# Fitting a minibinder to the sheet and loops of an SbsA Ig-like domain

How does a small protein hold a surface that is both greasy and positively charged? Our target, an SbsA Ig-like domain-containing protein from a Syntrophomonadaceae bacterium, presents phenylalanines and leucines among arginines. A binder has to cover the nonpolar side chains while leaving the charges with water or a suitable partner.

Target sequence: MAGNLRLINSFPPTGADDVPRTRSGLVQLRFSQDVVSDQRIWNHNMRQIQAFQNLLRIPIRVRHLRRCPNFIFVLLDVPLLQNTHYKVVVLPDLMSTSGQKLGTTEVVFFDTGPCVNIPG

Starting binder: EEEDEEDDFDFDFDSLDPEEIEDLAEIAEEMDEAFSDADYKKYLKYMIKNDDENDGDTGEFIKIFRFLRRFARKKKGKR

Co-folded model of the target and the binder:
Amino acid sequence: MAGNLRLINSFPPTGADDVPRTRSGLVQLRFSQDVVSDQRIWNHNMRQIQAFQNLLRIPIRVRHLRRCPNFIFVLLDVPLLQNTHYKVVVLPDLMSTSGQKLGTTEVVFFDTGPCVNIPG
Amino acid sequence: EEEDEEDDFDFDFDSLDPEEIEDLAEIAEEMDEAFSDADYKKYLKYMIKNDDENDGDTGEFIKIFRFLRRFARKKKGKR
Repeated sequence: MAGNLRLINSFPPTGADDVPRTRSGLVQLRFSQDVVSDQRIWNHNMRQIQAFQNLLRIPIRVRHLRRCPNFIFVLLDVPLLQNTHYKVVVLPDLMSTSGQKLGTTEVVFFDTGPCVNIPG
Repeated sequence: EEEDEEDDFDFDFDSLDPEEIEDLAEIAEEMDEAFSDADYKKYLKYMIKNDDENDGDTGEFIKIFRFLRRFARKKKGKR
């Protein structure tokens, strides 16, 4: 009966296209429970997130705010390329502060713009 | 008739403990470097458009994004 922790949604939402190309990327992950307020759990959870540009693993910075304990902020530490596929992967061992595990691999993916309609 | 000039987005920096301020400052600074003024407007416009079209609660993402930008600006202004 365990496992009430889940990824509720994200921004960009998974499947998004025409995401603005910025000098770096931000992905906000919203969970159903507190995933940050305990330092040991936070240190563990930071290691449960990966990101990819196409198929290449890219560096990230993982951040939190105490006032938003069910959010994790992932900064994609590369300049975003146009018309490119990005993934943020959250591993099943991510835990809430109540000790519940996510239990599944969750993938948020999006494509940057300009999409297919822009020459170049 | 609602005009949000300064902020109804209430938080009280002066009540945050040093660790909260440090964490907040770090992400806000990183976002300020990642998002030029033009990038911020474009991304915020994209976020607002998504709020109209999706079932998720994009409004909270928007509030946090605006909050981080405002914090970064106030921090710089206080220096």

The binder has 79 residues, with an acidic N-terminal loop and three helices. Each candidate mutates the running best and is compared with it. All structures and binding changes here come from computer prediction, not from measurement.

## The edges of the interface

Candidate 1: what does Glu20→Lys + Glu26→Pro + Tyr43→His + Ile64→Val do to the starting binder?

Result: Predicted binding is much weaker. Glu20 and Glu26 lose their salt bridges to target Arg66 and Arg63, and proline may also disturb helix 1. In helix 2, His43 keeps target Phe11 but lacks tyrosine's hydrogen bond to the target Leu26 backbone. In helix 3, the shorter Val64 lets go of target Cys68 and Phe71. Any of these could contribute.

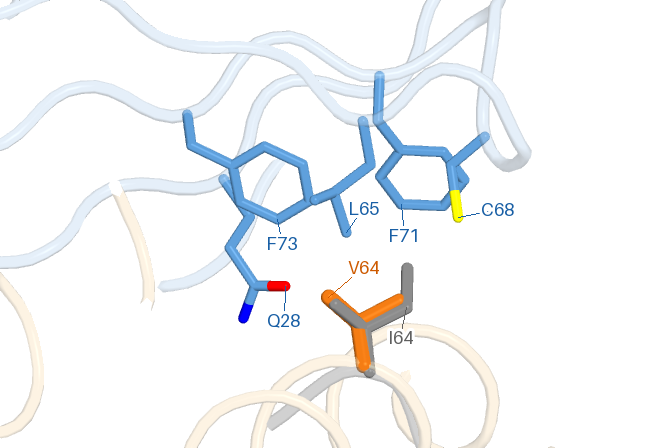
Ile64→Val near target Leu65, Cys68, Phe71 and Phe73, with the old side chain gray, the new one orange and the target blue. Throughout, dashed lines are the polar contacts of just the one model drawn; some don't hold up in repeat predictions, and the text doesn't count them.

Candidate 2: how does Phe11→Val + Asp39→Gln fare?

Result: The pair outperforms the start in silico and becomes the running best. The binder's Phe11, in the N-terminal loop, only grazes target Arg67, and valine finds no lasting partner. Gln39 in helix 2 rests against target Thr22, as aspartate does. These contacts do not explain the gain.

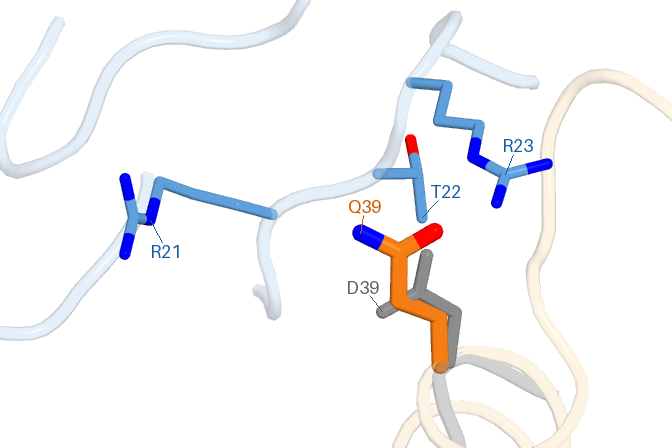
Asp39→Gln beside target Arg21, Thr22 and Arg23.

## Helix 3 and the target's sheet

Candidate 3: what happens with Thr58→Phe?

Result: The modelled interaction gets stronger, and the mutation is carried forward. Threonine touches target Phe11, while phenylalanine extends to Pro13 as well. Aromatic rings sit well against proline, so the added nonpolar coverage probably outweighs the contacts lost elsewhere, including hydrogen bonds to target Asn9 and Asp17.

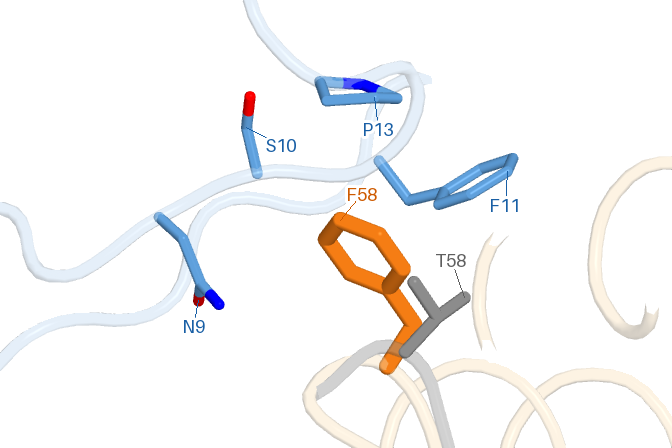
Thr58→Phe with target Asn9, Ser10, Phe11 and Pro13.

Candidate 4: what is the effect of Phe61→Ala?

Result: It is strongly disfavored by the calculation. The binder's ring lies across target Asn9, Ser10, Phe11, Gln28, Arg30 and Phe71, whereas alanine only brushes Gln28 and Phe71. The binder's Glu30 also loses its salt bridge to target Arg63. In this design, uncovering that stretch of sheet appears costly.

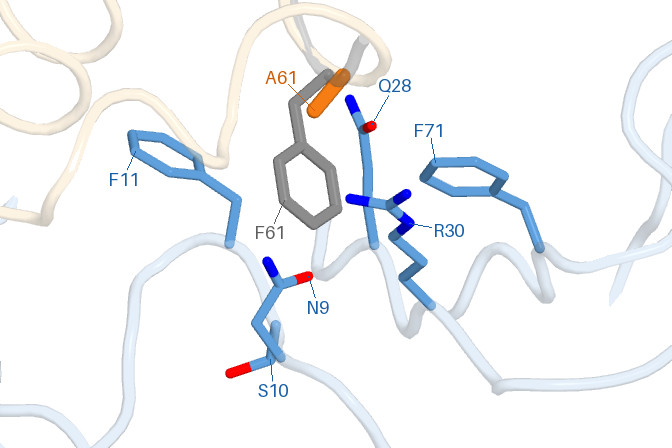
Phe61→Ala over target Asn9, Ser10, Phe11, Gln28, Arg30 and Phe71.

Candidate 5: what follows from Leu16→Arg + Glu30→Ile + Phe61→Tyr + Leu68→Ile?

Result: This set is expected to reduce affinity. Tyr61 keeps the ring's contacts and adds hydrogen bonds to target Asn9 and Ser10, while Ile68 settles against target Leu65. However, Ile30 in helix 1 cannot form glutamate's salt bridges to target Arg61 and Arg63, and Arg16 loses leucine's light touch on target Arg67. The lost charge pairing is a plausible cause, though not an isolated one.

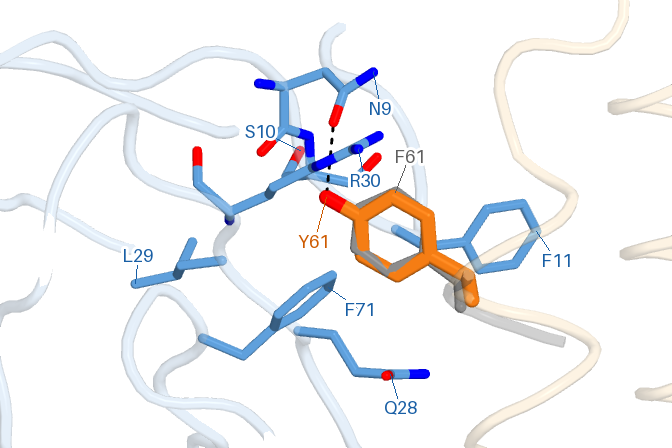
Phe61→Tyr among target Asn9, Ser10, Phe11, Gln28, Arg30 and Phe71.

Candidate 6: does the charge reversal Asp57→Lys matter?

Result: Predicted binding is about the same, and the running best stays. Either side chain only skims target Asn9 and Arg30, probably too loosely for its charge to count for much.

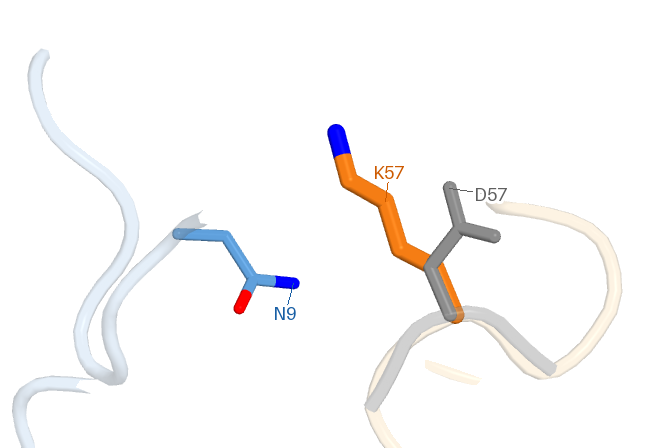
Asp57→Lys near target Asn9.

## Helix 1 and the contacts across from it

Candidate 7: how does Glu2→Asp + Ile27→Leu + Glu30→Asp + Glu33→Arg compare?

Result: The calculation favors it, and all four mutations join the running best. Leu27 retains isoleucine's contacts with target Arg63 and Leu65 and also reaches Phe73. Asp30 keeps the salt bridge to target Arg63 but drops the one to Arg61. Position 2 stays unengaged, and Arg33 comes near target Arg61, a like-charge pairing that would normally repel. A better nonpolar fit at 27 may explain the gain, but the mutations are not tested separately.

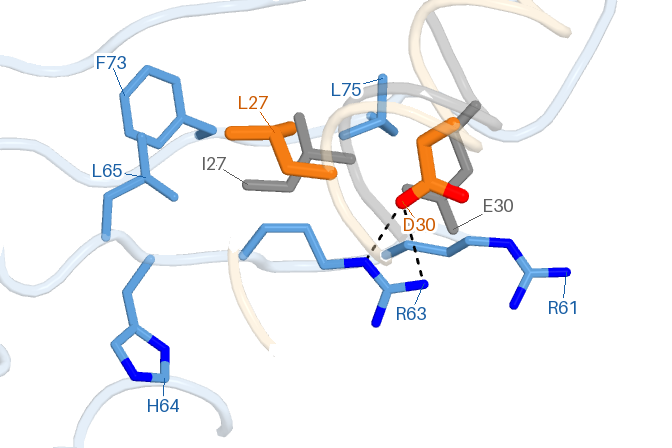
Ile27→Leu and Glu30→Asp facing target Arg61, Arg63, Leu65, Phe73 and Leu75.

Candidate 8: what comes of Leu16→Tyr + Asp30→Tyr + Met47→Val + Phe58→Tyr?

Result: The candidate underperforms in silico. Tyr30 gains hydrogen bonds to target Ser24 and the backbone of Gly25 and Leu76, but gives up the Arg63 salt bridge. Tyr16 still meets target Arg67, Val47 still meets target Phe11, and Tyr58 adds target Asn9. Elsewhere, hydrogen bonds to target His64 and Leu26 disappear. As in candidate 5, a decline accompanies removal of the acid at 30, which suggests that its charge is useful.

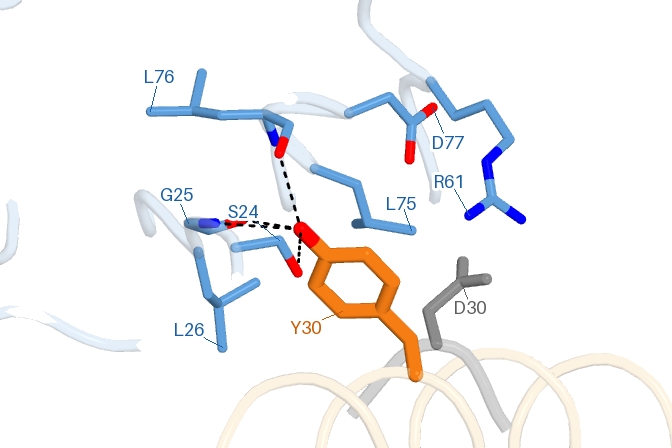
Asp30→Tyr with target Ser24, Gly25, Arg61, Leu75 and Leu76.

Candidate 9: what does Asp8→Ala + Phe61→Ala do?

Result: The modelled interaction is essentially unchanged, so neither mutation is kept. Ala61 again loses the ring's broad contact, though its backbone hydrogen-bonds to target Gln28. The previously unengaged position 8 gains a backbone hydrogen bond to target Arg67, and binder Phe58 reaches target Asn9, as it does in candidate 4. Why the outcome differs so much from that candidate is unclear: Ala8 or the mutations adopted since may compensate.

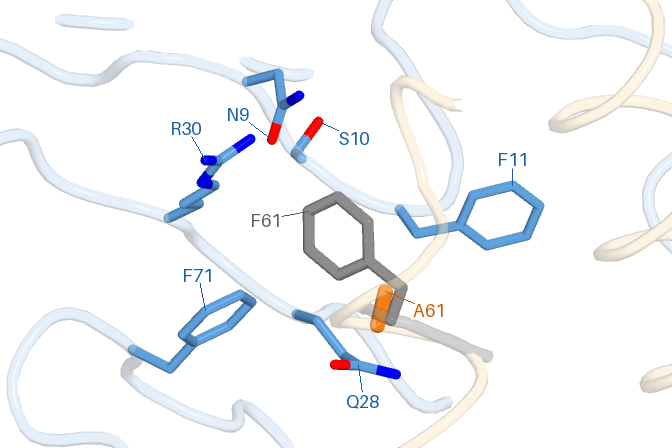
Phe61→Ala with target Asn9, Ser10, Phe11, Gln28, Arg30 and Phe71.

## Helix 2 and its flanking helices

Candidate 10: how does the interface respond to Leu24→Phe + Asp32→Glu + Tyr46→Asn + Ile64→Tyr?

Result: The modelled interaction gets far weaker. Tyr46 covers target Phe11 and the loop from Asp18 to Pro20, and hydrogen-bonds to the Asp17 backbone. The small Asn46 keeps almost none of this. Tyr64 trades target Phe71 and Phe73 for Arg67, Phe24 adds Arg67 to its Leu65 contact, and Glu32 loses a faint touch on target Arg23. Lost nonpolar coverage at 46 and 64 is the likeliest explanation.

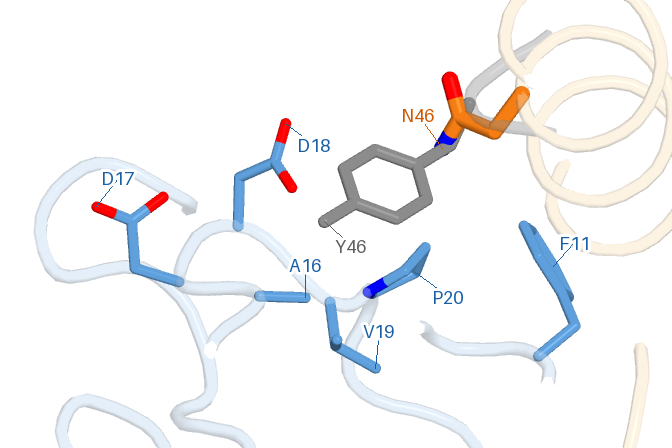
Tyr46→Asn beside target Phe11 and the loop from Ala16 to Pro20.

Candidate 11: what about Glu20→Asp + Leu27→Gly + Asn50→Asp + Phe61→Val?

Result: Predicted binding falls sharply, and the binder cannot be placed reliably, so its new contacts are unknown. In the running best, Glu20 pairs with target Arg67, Leu27 covers target Leu65 and Phe73, and Asn50 and Phe61 meet target Phe11. Shrinking two nonpolar side chains at once may be too much, especially as glycine tends to destabilize helices.

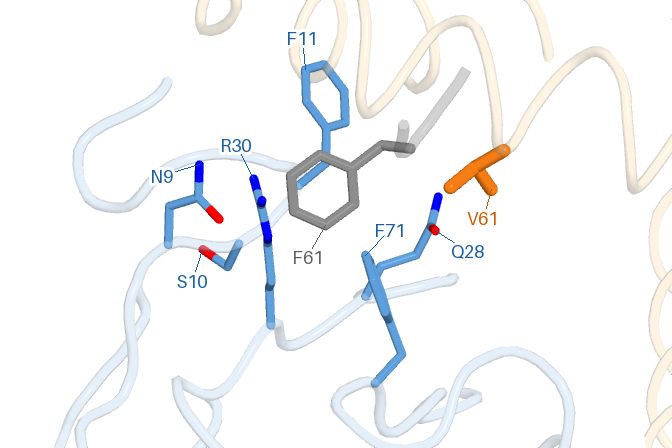
Phe61→Val, laid onto the earlier design's pose, near target Asn9, Ser10, Phe11, Gln28, Arg30 and Phe71.

Candidate 12: how does Ala34→Arg + Tyr43→His perform?

Result: It underperforms by a wide margin in silico. Arg34, in helix 1, forms a salt bridge with target Asp77, but it approaches target Arg61 and loses alanine's backbone hydrogen bond to target Arg23. His43 hardly reaches target Phe11 and Pro20, and the hydrogen bond to target Leu26 is gone. Both candidates containing His43 fall steeply, which points to the tyrosine without proving its role.

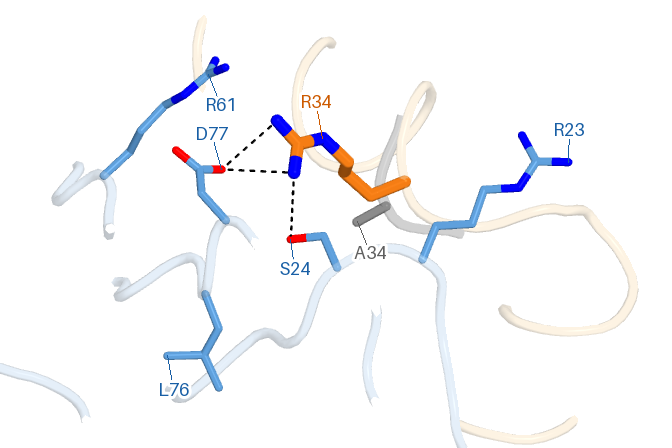
Ala34→Arg among target Arg23, Ser24, Arg61, Leu76 and Asp77.

## The N-terminal loop and the charged rim

Candidate 13: what does Glu5→Asp + Phe9→Leu change?

Result: The calculation has no real preference, and the running best stands. Neither acid at position 5 holds the target. Leu9 loosens phenylalanine's contact with target Cys68, which apparently contributes little.

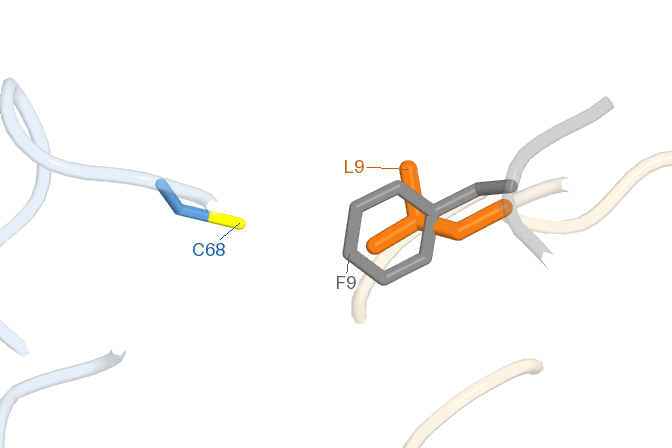
Phe9→Leu next to target Cys68.

Candidate 14: where does Asp8→Ala + Glu60→Ala lead?

Result: Expected affinity stays about level, and the pair is set aside. Ala8 again makes a backbone hydrogen bond to target Arg67. Ala60, in helix 3, loses glutamate's salt bridge to target Arg30 and most of its contact with Phe71. Either those contacts matter little or Ala8 offsets their loss.

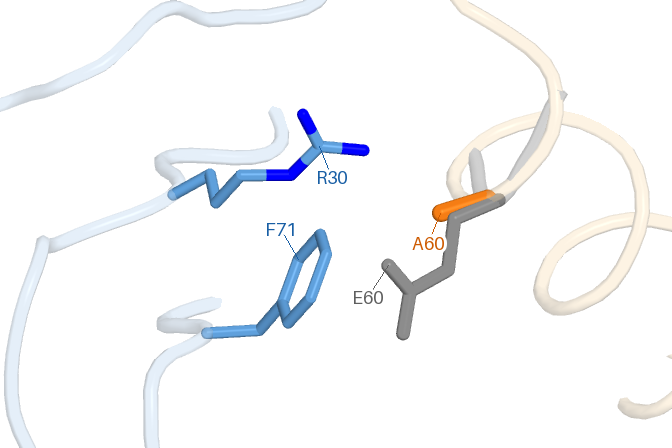
Glu60→Ala near target Arg30 and Phe71.

Candidate 15: what is the outcome of Glu26→Lys?

Result: It performs much like the running best in silico and is not adopted. In this design, Glu26 leans on target Arg63 without a salt bridge, and lysine does likewise. The contact probably relies on the side chain's carbon stem more than on its charge.

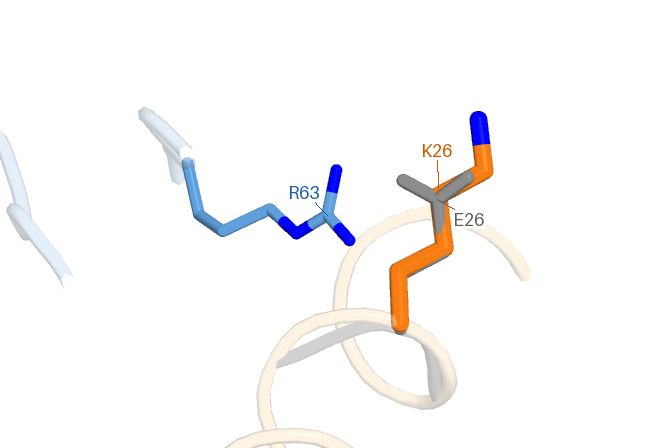
Glu26→Lys against target Arg63.

Candidate 16: what does Glu5→Asp do alone?

Result: Predicted binding holds steady, so Glu5 stays. The swap preserves the charge at a loop position that has no stable target partner before or after.

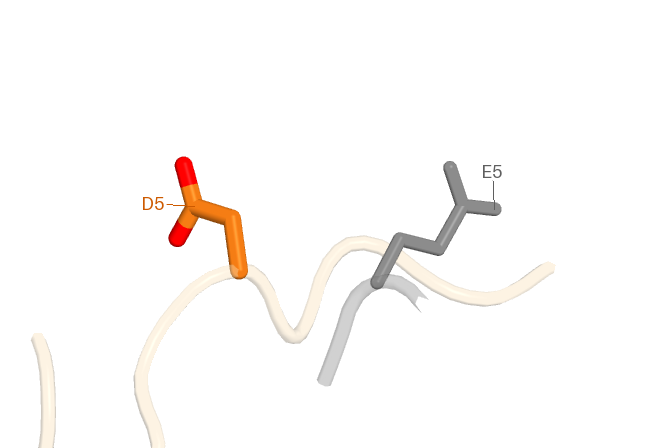
Glu5→Asp, with the old binder laid onto the new pose and no target residue close enough to draw.

Candidate 17: how does Glu26→Ile + Asp32→Glu compare?

Result: The modelled interaction is about as strong as before, and the running best is retained. Ile26 lies against target Arg63, just as glutamate and lysine do, while either acid at 32 only grazes target Arg23.

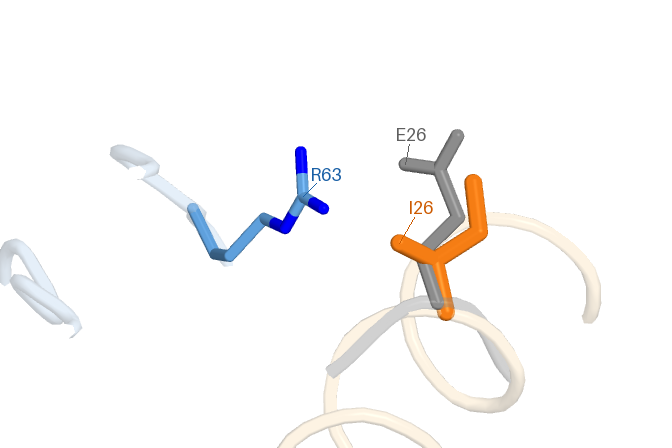
Glu26→Ile against target Arg63.

## What this surface asks of a binder

The overall best is candidate 7, with a confidently modelled interface and much stronger predicted binding than the start. It carries Glu2→Asp + Phe11→Val + Ile27→Leu + Glu30→Asp + Glu33→Arg + Asp39→Gln + Thr58→Phe.

Final binder: EDEDEEDDFDVDFDSLDPEEIEDLAELAEDMDRAFSDAQYKKYLKYMIKNDDENDGDFGEFIKIFRFLRRFARKKKGKR

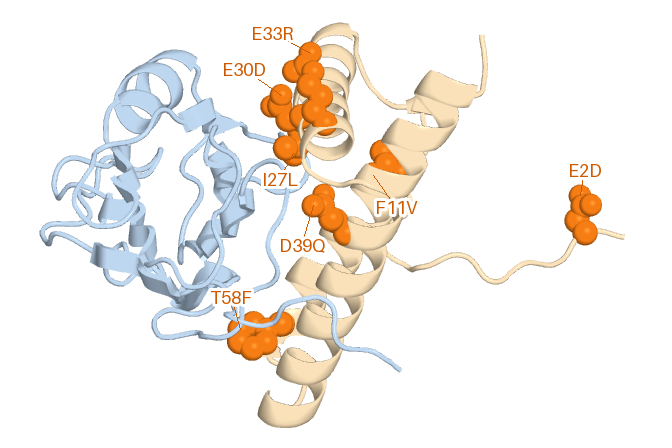
The final complex, with the target pale blue, the binder pale orange and the side chains that differ from the start as orange spheres.

The predictions favor aromatic coverage around target Phe11. Binder Phe58, which also reaches target Pro13, is the one gain traced to a single mutation. Tyr43 and Tyr46 appear to suit the neighboring surface by combining ring contacts with hydrogen bonds to the target's backbone. Phe61 is the safer choice over the sheet, although alanine is tolerated in one context.

Around target Leu65, Phe71 and Phe73, the favored design uses the aliphatic Leu27 and Ile64. Along the arginines, it places an acid at binder position 30 for target Arg63, and Asp17 and Glu20 for target Arg66 and Arg67. Binder positions 5, 9, 32 and 57 accept the substitutions tried, and position 26 accepts lysine or isoleucine.

The calculations argue against combinations that shrink the tyrosines, remove the acid at 30, put proline or glycine into helix 1, or crowd position 34 with arginine, though these warnings rest on grouped mutations. New hydrogen bonds or salt bridges do not ensure stronger predicted binding when existing nonpolar coverage or charge pairing is given up.